Biochemist: What surface does this nanobody cover on its target, a YD repeat-containing protein from Pseudomonadota? Here are the starting sequences.

Target: MQLTVSGYWILGMGIRFEVEYRALEAVLVNERVLVTFDWMAFDRNAPAQNFFCYDSSGNLLWRAPGIGMGAVDAYTGVTNETPLWVGNFSGFDCRIDETSGRVLETRFTK

Nanobody: QVQLQESGGGLVQAGGSLRLSCAASGSISSINIMGWYRQAPGKQRELVAAINSRGLIGYANSVKGRFTISRDNAANTVYLQMNSLKPEDTAVYYCNVFIPEEGLTITEYWGQGTQVTVSS

Predicted structure:
């Protein structure tokens, strides 16, 4: 379920909270708010680690790790909700454990 | 085993344009990601622009709207069109590629760099 992103605000479905970085996408899945931030807001010399999970009140639950691709390692958004798959600029799709944020597997897609 | 050769750098007045090119040669099966980085004196090297095999593009905010990255897959070449140049764009520009290898590893290669100098 896509939520509304307005600059630094996540809105919709009774959810309203402010985040630290410019958000590009927010998806509600099983009361978890999955946010993809603008990867250029982060260190451009290292993996962006720009995919975060919040509860419905805006408390951070986890931040997904990088996948070892340096400065081009940036999440691009949710590609499937259940199971959770997230695109990466590096050409990998990443299956992420929605409870812990761990990367369970990567699939080179191109 | 793979070599990258940048060209197109030089001296230009503020407001001017340059077009950088980087050709990859050697044993190349495919190129996953092509990108441009820059390093100004006394600063860390930073990503300027990158383009992946699907055509997705990332730009540093400082160059968005002024620089355009493109790639020619048949020529294994990446380009950076740099318009509206500013003195703060002065740096050595490096091209960078990621090439998939056997065993699902991806190897990173760097060019030697080309100097871009923007005078005020």
């Amino acid at each position: 379920m896509q939520l509304t992103v307005s600059g630094y605000w996540i809105l919709g479905m009774g959810i309203r909270f402010e985040v630290e970085y410019r958000a590009l996408e927010a998806v509600l899945v099983n009361e978890r708010v999955l946010v993809t931030f603008d990867w250029m807001a982060f260190d451009r010399n290292a993996p962006a680690q720009n995919f975060f999970c919040y509860d419905s009140s805006g408390n951070l639950l986890w931040r997904a790790p990088g996948i070892g691709m340096g400065a081009v390692d940036a999440y691009t958004g949710v590609t499937n909700e259940t199971p959770l798959w997230v695109g990466n600029f590096s050409g990998f799709d990443c299956r992420i454990d929605e409870t812990s944020g761990r990367v369970l597997e990567t699939r080179f897609t191109k | 085993q793979v070599q990258l050769q940048e060209s197109g750098g030089g001296l230009v007045q503020a407001g001017g344009s340059l077009r950088l090119s980087c050709a990859a040669s050697g044993s190349i099966s495919s190129i996953n990601i092509m990108g441009w980085y820059r390093q100004a004196p006394g600063k860390q090297r930073e990503l300027v622009a990158a383009i992946n095999s699907r055509g997705l593009i990332g730009y540093a905010n400082s160059v968005k709207g002024r620089f355009t990255i493109s790639r020619d897959n048949a020529a294994n070449t990446v380009y950076l069109q740099m318009n509206s140049l500013k003195p703060e764009d002065t740096a050595v520009y490096y091209c960078n590629v990621f090439i998939p290898e056997e065993g699902l590893t991806i190897t990173e290669y760097w060019g030697q760099g080309t100097q871009v100098t923007v005078s005020s």

Structural biologist: A largely hydrophobic one. CDR2 lies against target F89, while CDR1 and CDR3 cover target V72 and F108, with M69 and F92 nearby. The framework reaches target W39 and a polar loop bearing R44 and N45. Numbering is sequential along each chain, rather than by an antibody scheme. Every complex here is a computer model, so structures and binding outcomes are predicted, not measured.

Biochemist: Should A50V/I57T, in the binder's CDR2, go into the affinity-maturation round?

Structural biologist: No; it is predicted to undermine binding severely. In the starting design, our baseline, A50 rests against target F89 and I57 grazes it. The variant has no reliable docked arrangement, so I can't describe new contacts or say which replacement is responsible.

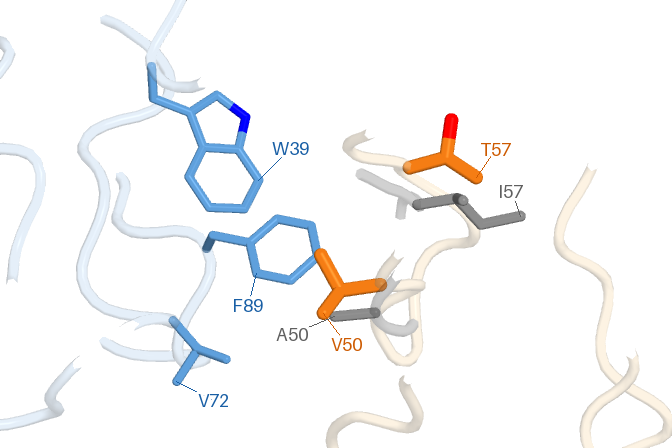
A50V/I57T near target W39, V72 and F89, with old side chains in gray, new ones in orange and target residues in blue. These views use one predicted model apiece and draw its polar contacts as dashes; the text goes by what most predictions agree on, which may be fewer bonds.

Biochemist: What happens to binding if we go with R54S/L56Y in CDR2?

Structural biologist: Predicted binding gets weaker. R54 hydrogen-bonds to target T109, whereas the short serine only brushes target K110. Tyrosine keeps leucine's contact with target F89. Either the lost bond or the bulkier ring could be the cost.

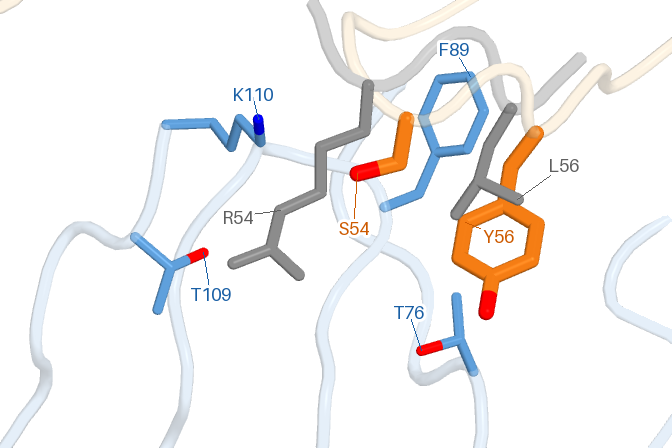
R54S/L56Y with target T76, F89, T109 and K110.

Biochemist: Tell me whether I33T, in CDR1, leaves the nanobody binding better or worse than the baseline.

Structural biologist: Worse, in the model. Isoleucine touches target V72 and S90, while threonine keeps only V72. A smaller, more polar side chain probably covers this patch less well.

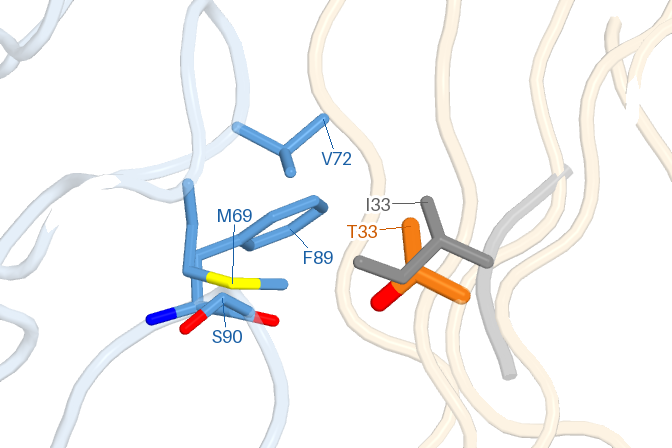
I33T with target M69, V72, F89 and S90.

Biochemist: Should L56F go forward on its own?

Structural biologist: No; it is expected to weaken binding. Both side chains lie against target F89, so the contacts don't explain the loss. Since the tyrosine variant also fell behind, I suspect a flat ring fits here less well than leucine.

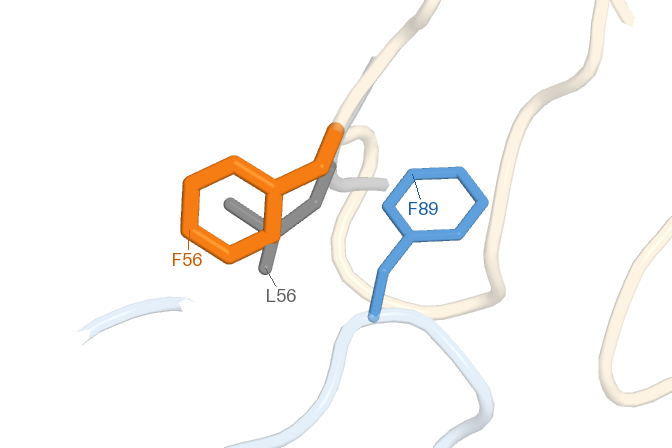
L56F beside target F89.

Biochemist: What happens with I51V/N52L in CDR2?

Structural biologist: Computed binding gets much weaker, and the model cannot settle on a complex. I51 only skims target F89, but N52 both leans on that residue and hydrogen-bonds to its backbone. Leucine's side chain cannot make that bond, a plausible cause, though I51V comes along with it.

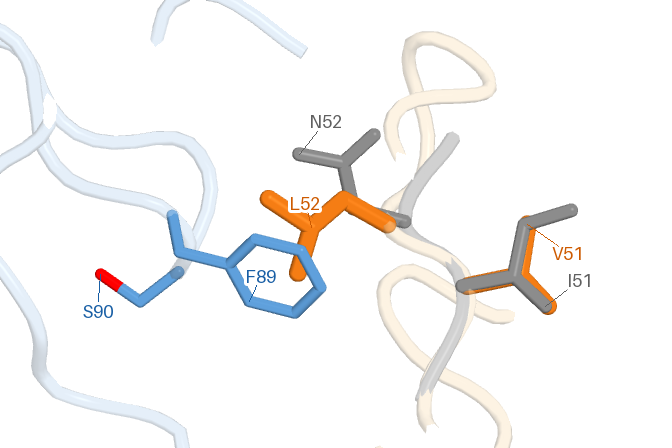
I51V/N52L laid onto the baseline's pose, with target F89 and S90.

Biochemist: Is A50Y/G58D, also in CDR2, better or worse than the baseline?

Structural biologist: Far worse, by prediction, with no dependable placement on the target. A50 sits against target F89, and G58 lightly touches target W39, M40 and F89. Tyrosine may crowd the site, or aspartate may bury a charge among those nonpolar side chains.

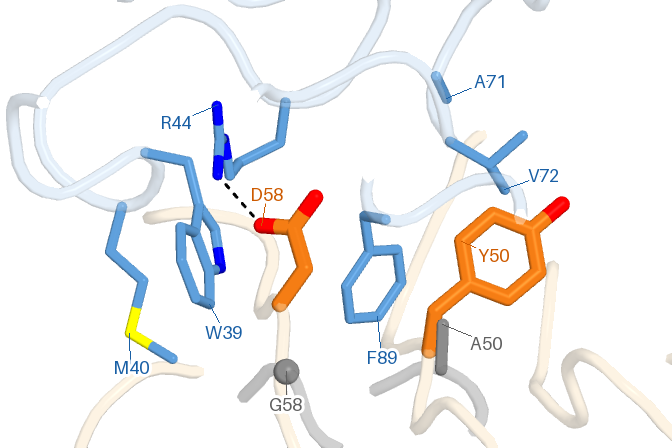
A50Y/G58D with target W39, M40, R44, A71, V72 and F89.

Biochemist: Should G58F/P100L go into the maturation round?

Structural biologist: No; modelled binding drops sharply, and the docking becomes uncertain. A rigid ring replaces the glycine beside target W39 and M40, while CDR3 loses the proline resting on target F108. Poor ring fit or a looser loop could each explain it.

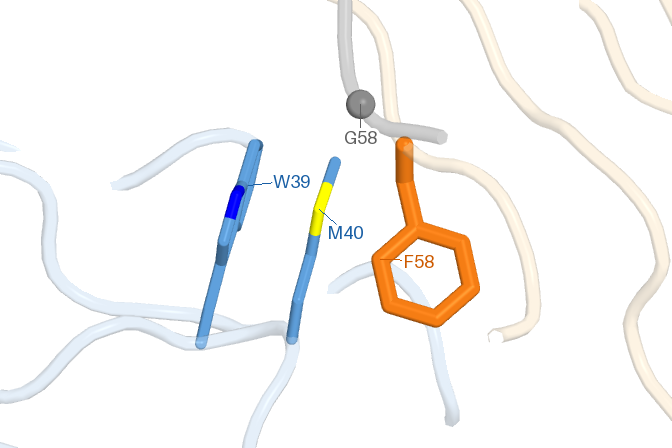
G58F with target W39 and M40.

Biochemist: What happens to binding with N32E/I33N in CDR1?

Structural biologist: It is predicted to get much weaker. Glutamate touches target S90, G91 and F108 but loses N32's hydrogen bond to the S90 backbone. N33 keeps target V72 and trades S90 for F89, bonding to its backbone. Elsewhere, binder I106 leaves target F92, binder L56 reaches target T76, and binder K64 pairs with target D38 but nears the like-charged R22. As with I33T, added polarity over a hydrophobic patch may be the trouble.

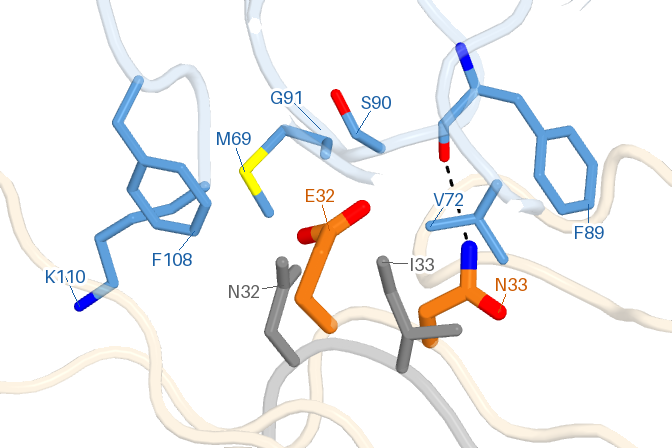
N32E/I33N with target M69, V72, F89, S90, G91, F108 and K110.

Biochemist: Does G58V alone leave binding better or worse?

Structural biologist: Much worse, as computed. Glycine's light contact with target W39, M40 and F89 gives way to a complex too uncertain to read. This step isolates the replacement: valine branches right next to the backbone, and I infer that this shape is hard to accommodate here.

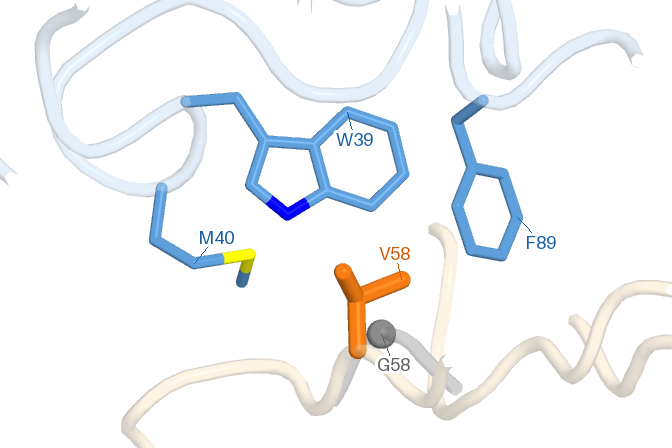
G58V with target W39, M40 and F89.

Biochemist: Should N52Y go forward?

Structural biologist: No; it is predicted to damage binding badly, leaving no trustworthy binding mode. Asparagine's small amide bonds to the backbone of target F89, and a tyrosine ring is unlikely to reproduce that geometry. Together with the leucine variant, this suggests the bond is an anchor.

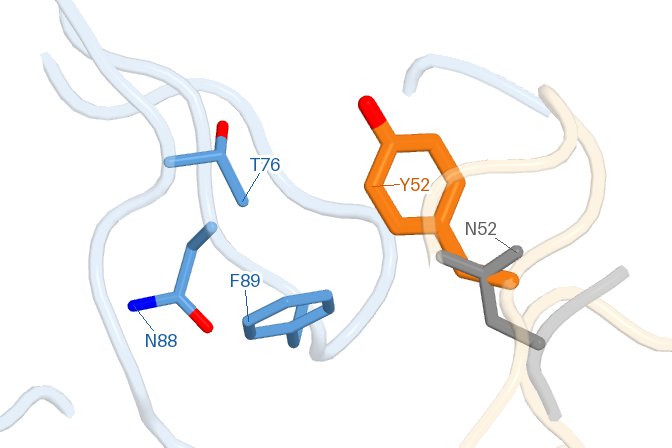
N52Y with target T76, N88 and F89.

Biochemist: What happens if we go with F98M in CDR3?

Structural biologist: Predicted binding improves, and this becomes the baseline. Phenylalanine touches target M69 and V72; methionine keeps only V72. Around it, binder I31 gains target F108 and K110, and binder K64 forms a salt bridge with target D38. Binder N32 loses target S90 and F108, and binder I106 loses target F92. The flexible methionine may let the loops settle differently, though these trades don't clearly explain the gain.

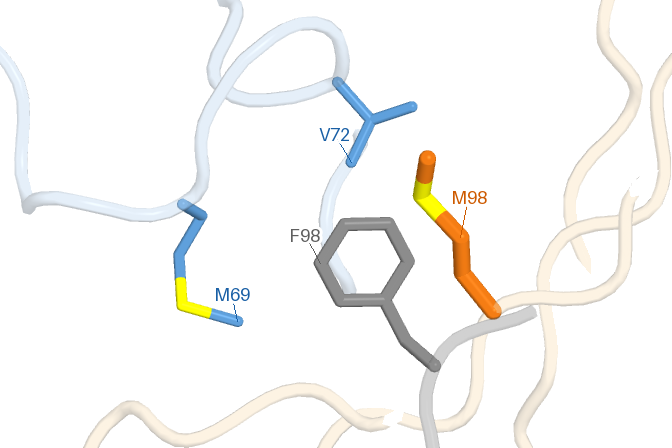
F98M with target M69 and V72.

Biochemist: Is L56R/G58R better or worse than this baseline?

Structural biologist: Far worse in the prediction, with no credible docking. L56 now lies against target T76 and F89, and G58 still skirts target W39, M40 and F89. Neighboring positive charges are probably costly to bury on such an oily surface.

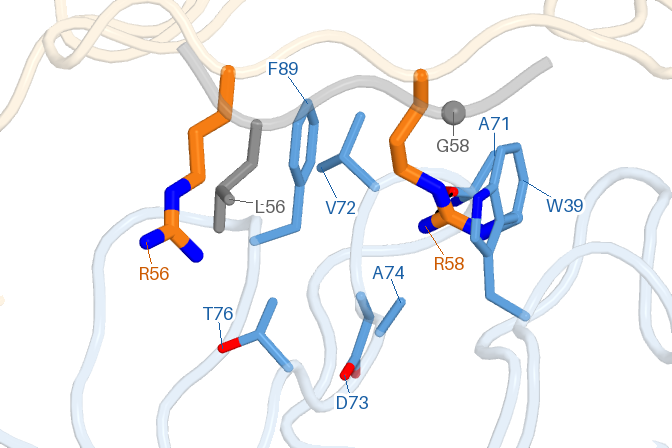
L56R/G58R with target W39, A71, V72, D73, A74, T76 and F89.

Biochemist: Should R54D/I106Y, spanning CDR2 and CDR3, go into the round?

Structural biologist: No; the pair is expected to undermine binding severely. In this baseline, R54 hydrogen-bonds to the backbone of target K110, and I106 touches target M69. The variant reverses a charge and adds a ring, but without a convincing complex I can't blame either.

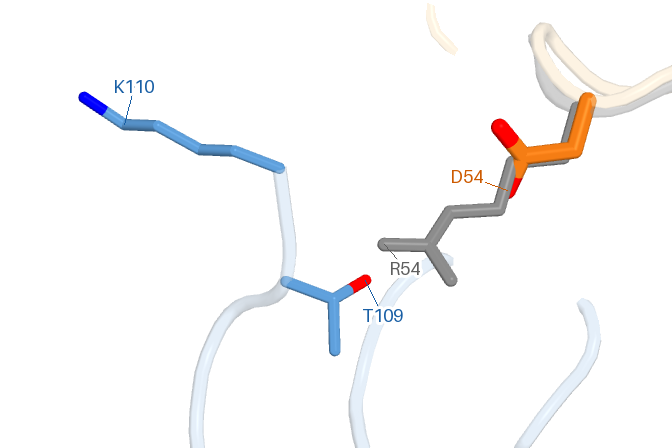
R54D laid onto the baseline's pose, with target T109 and K110.

Biochemist: What happens to binding with G58M/I106Y?

Structural biologist: It improves in the model, and both replacements join the baseline. Where glycine made only glancing contact, methionine nestles against target W39, V72 and F89. Y106 keeps the contact with target M69. Binder P100 gains target F92, binder K64 gains target M40, and the backbone of binder L47 bonds to target N45. L47 leaves target W39 and M40, however, and binder E46 loses its salt bridge to target R44. An unbranched, flexible chain plausibly fills space that valine cannot, though tyrosine may share the credit.

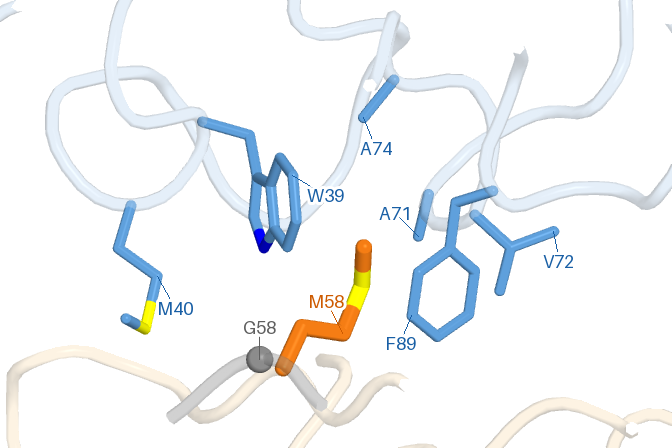
G58M with target W39, M40, A71, V72, A74 and F89.

Biochemist: Tell me whether L56D/M58L is better or worse.

Structural biologist: Worse, by prediction. Leucine at 58 reaches target W39, V72 and F89, just as methionine does. Aspartate at 56 keeps target F89 but loses T76 and puts a charge beside an aromatic ring. That makes it the likelier culprit, although leucine's shape could matter too.

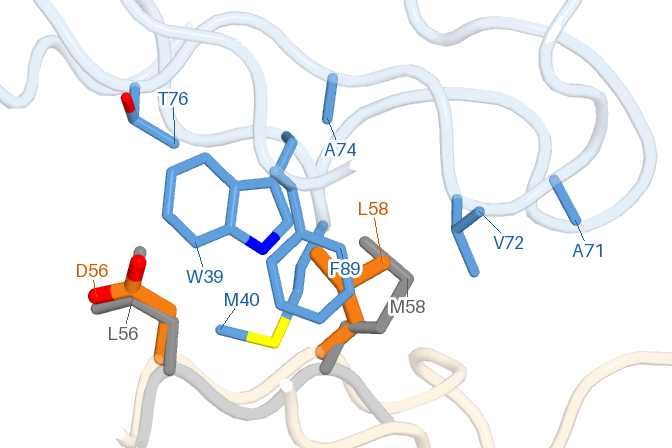
L56D/M58L with target W39, M40, A71, V72, A74, T76 and F89.

Biochemist: Should A50V/R54D go into the round?

Structural biologist: Yes; it is predicted to boost binding, and the baseline takes both. Valine keeps alanine's contact with target F89, perhaps more snugly. R54 by now only grazes target K110, and aspartate makes no lasting contact, so there is probably little to lose. Binder L47 also gains target R44. Each replacement appeared earlier in a pair that fared badly, so partner edits or the surrounding sequence seem to matter.

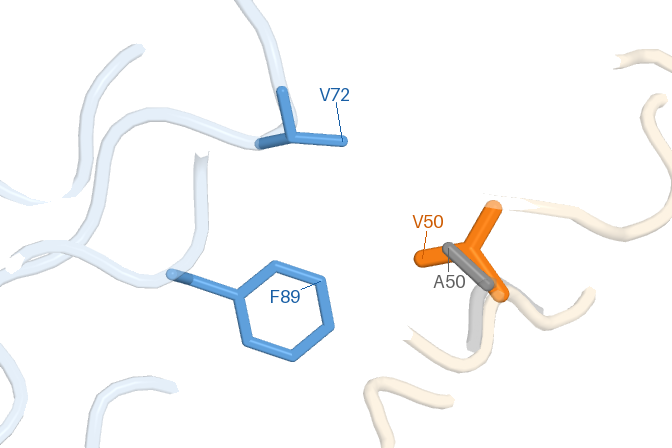
A50V with target V72 and F89.

Biochemist: What happens with Y59T/P100F, in CDR2 and CDR3?

Structural biologist: Modelled binding gets weaker. Threonine preserves the hydrogen bond from the backbone at 59 to target R44. Phenylalanine keeps proline's contacts with target F92 and F108 and adds M69 and S90. Yet binder I31 loses target F108 and K110, and binder L104 loses target I67. The ring may displace its neighbors, though the missing tyrosine could also count.

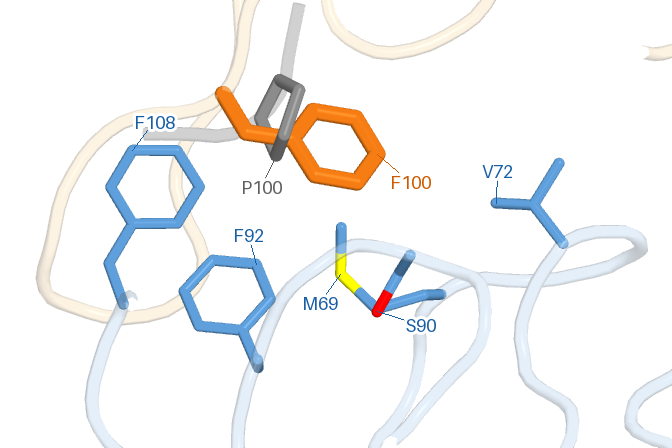
P100F with target M69, V72, S90, F92 and F108.

Biochemist: Does I31L/Y59V, in CDR1 and CDR2, come out better or worse than the baseline?

Structural biologist: Worse, as computed. Leucine keeps target F108 but swaps K110 for G91. Valine only brushes target M40 and R44, and the backbone bond to R44 disappears. Binder N61 also loses its bond to R44, and binder P100 leaves target F92. Weaker anchoring at R44 is a reasonable explanation, but the replacements aren't separated.

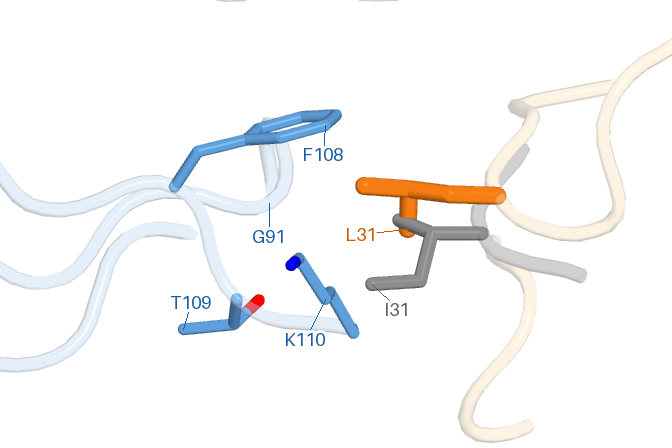
I31L with target G91, F108, T109 and K110.

Biochemist: Which design is best overall?

Structural biologist: The one carrying A50V/R54D/G58M/F98M/I106Y. It is predicted to bind far better than the starting nanobody, and its interface is modelled with confidence.

Final sequence: QVQLQESGGGLVQAGGSLRLSCAASGSISSINIMGWYRQAPGKQRELVAVINSDGLIMYANSVKGRFTISRDNAANTVYLQMNSLKPEDTAVYYCNVMIPEEGLTYTEYWGQGTQVTVSS

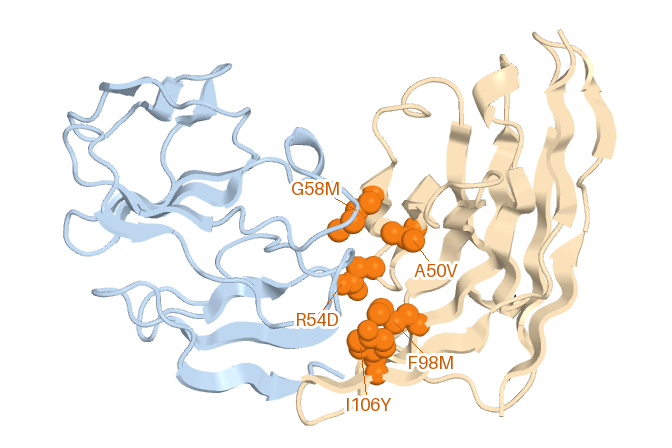
The whole final complex, with the target pale blue, the binder pale orange and side chains that differ from the start as orange spheres.

Biochemist: So what does this target want from a binder?

Structural biologist: The predictions favor a close hydrophobic fit around target F89, supplied by binder I33, V50, L56 and M58, with that flexible methionine also reaching target W39, A71 and V72. They favor asparagine at binder 52, bonded to the F89 backbone. Binder I31, P100 and L104 cover the target's F92 and F108 region, while binder M98 meets target V72 and Y106 meets target M69. At the polar edge, binder N61 and the backbone of Y59 bond to target R44, and the backbones of binder L47 and I57 bond to target N45 and W39, respectively. Binder 54 needs no steady contact in this setting.

The clearest things to avoid on the binder are threonine at 33, tyrosine at 52, phenylalanine at 56 and valine at 58, each unfavorable alone. Paired replacements also argue, less directly, against charges at 56 or 58 and against replacing P100 or Y59. Overall, the models favor nonpolar side chains shaped to fit the available space, with the hydrogen bonds to target F89 and R44 preserved.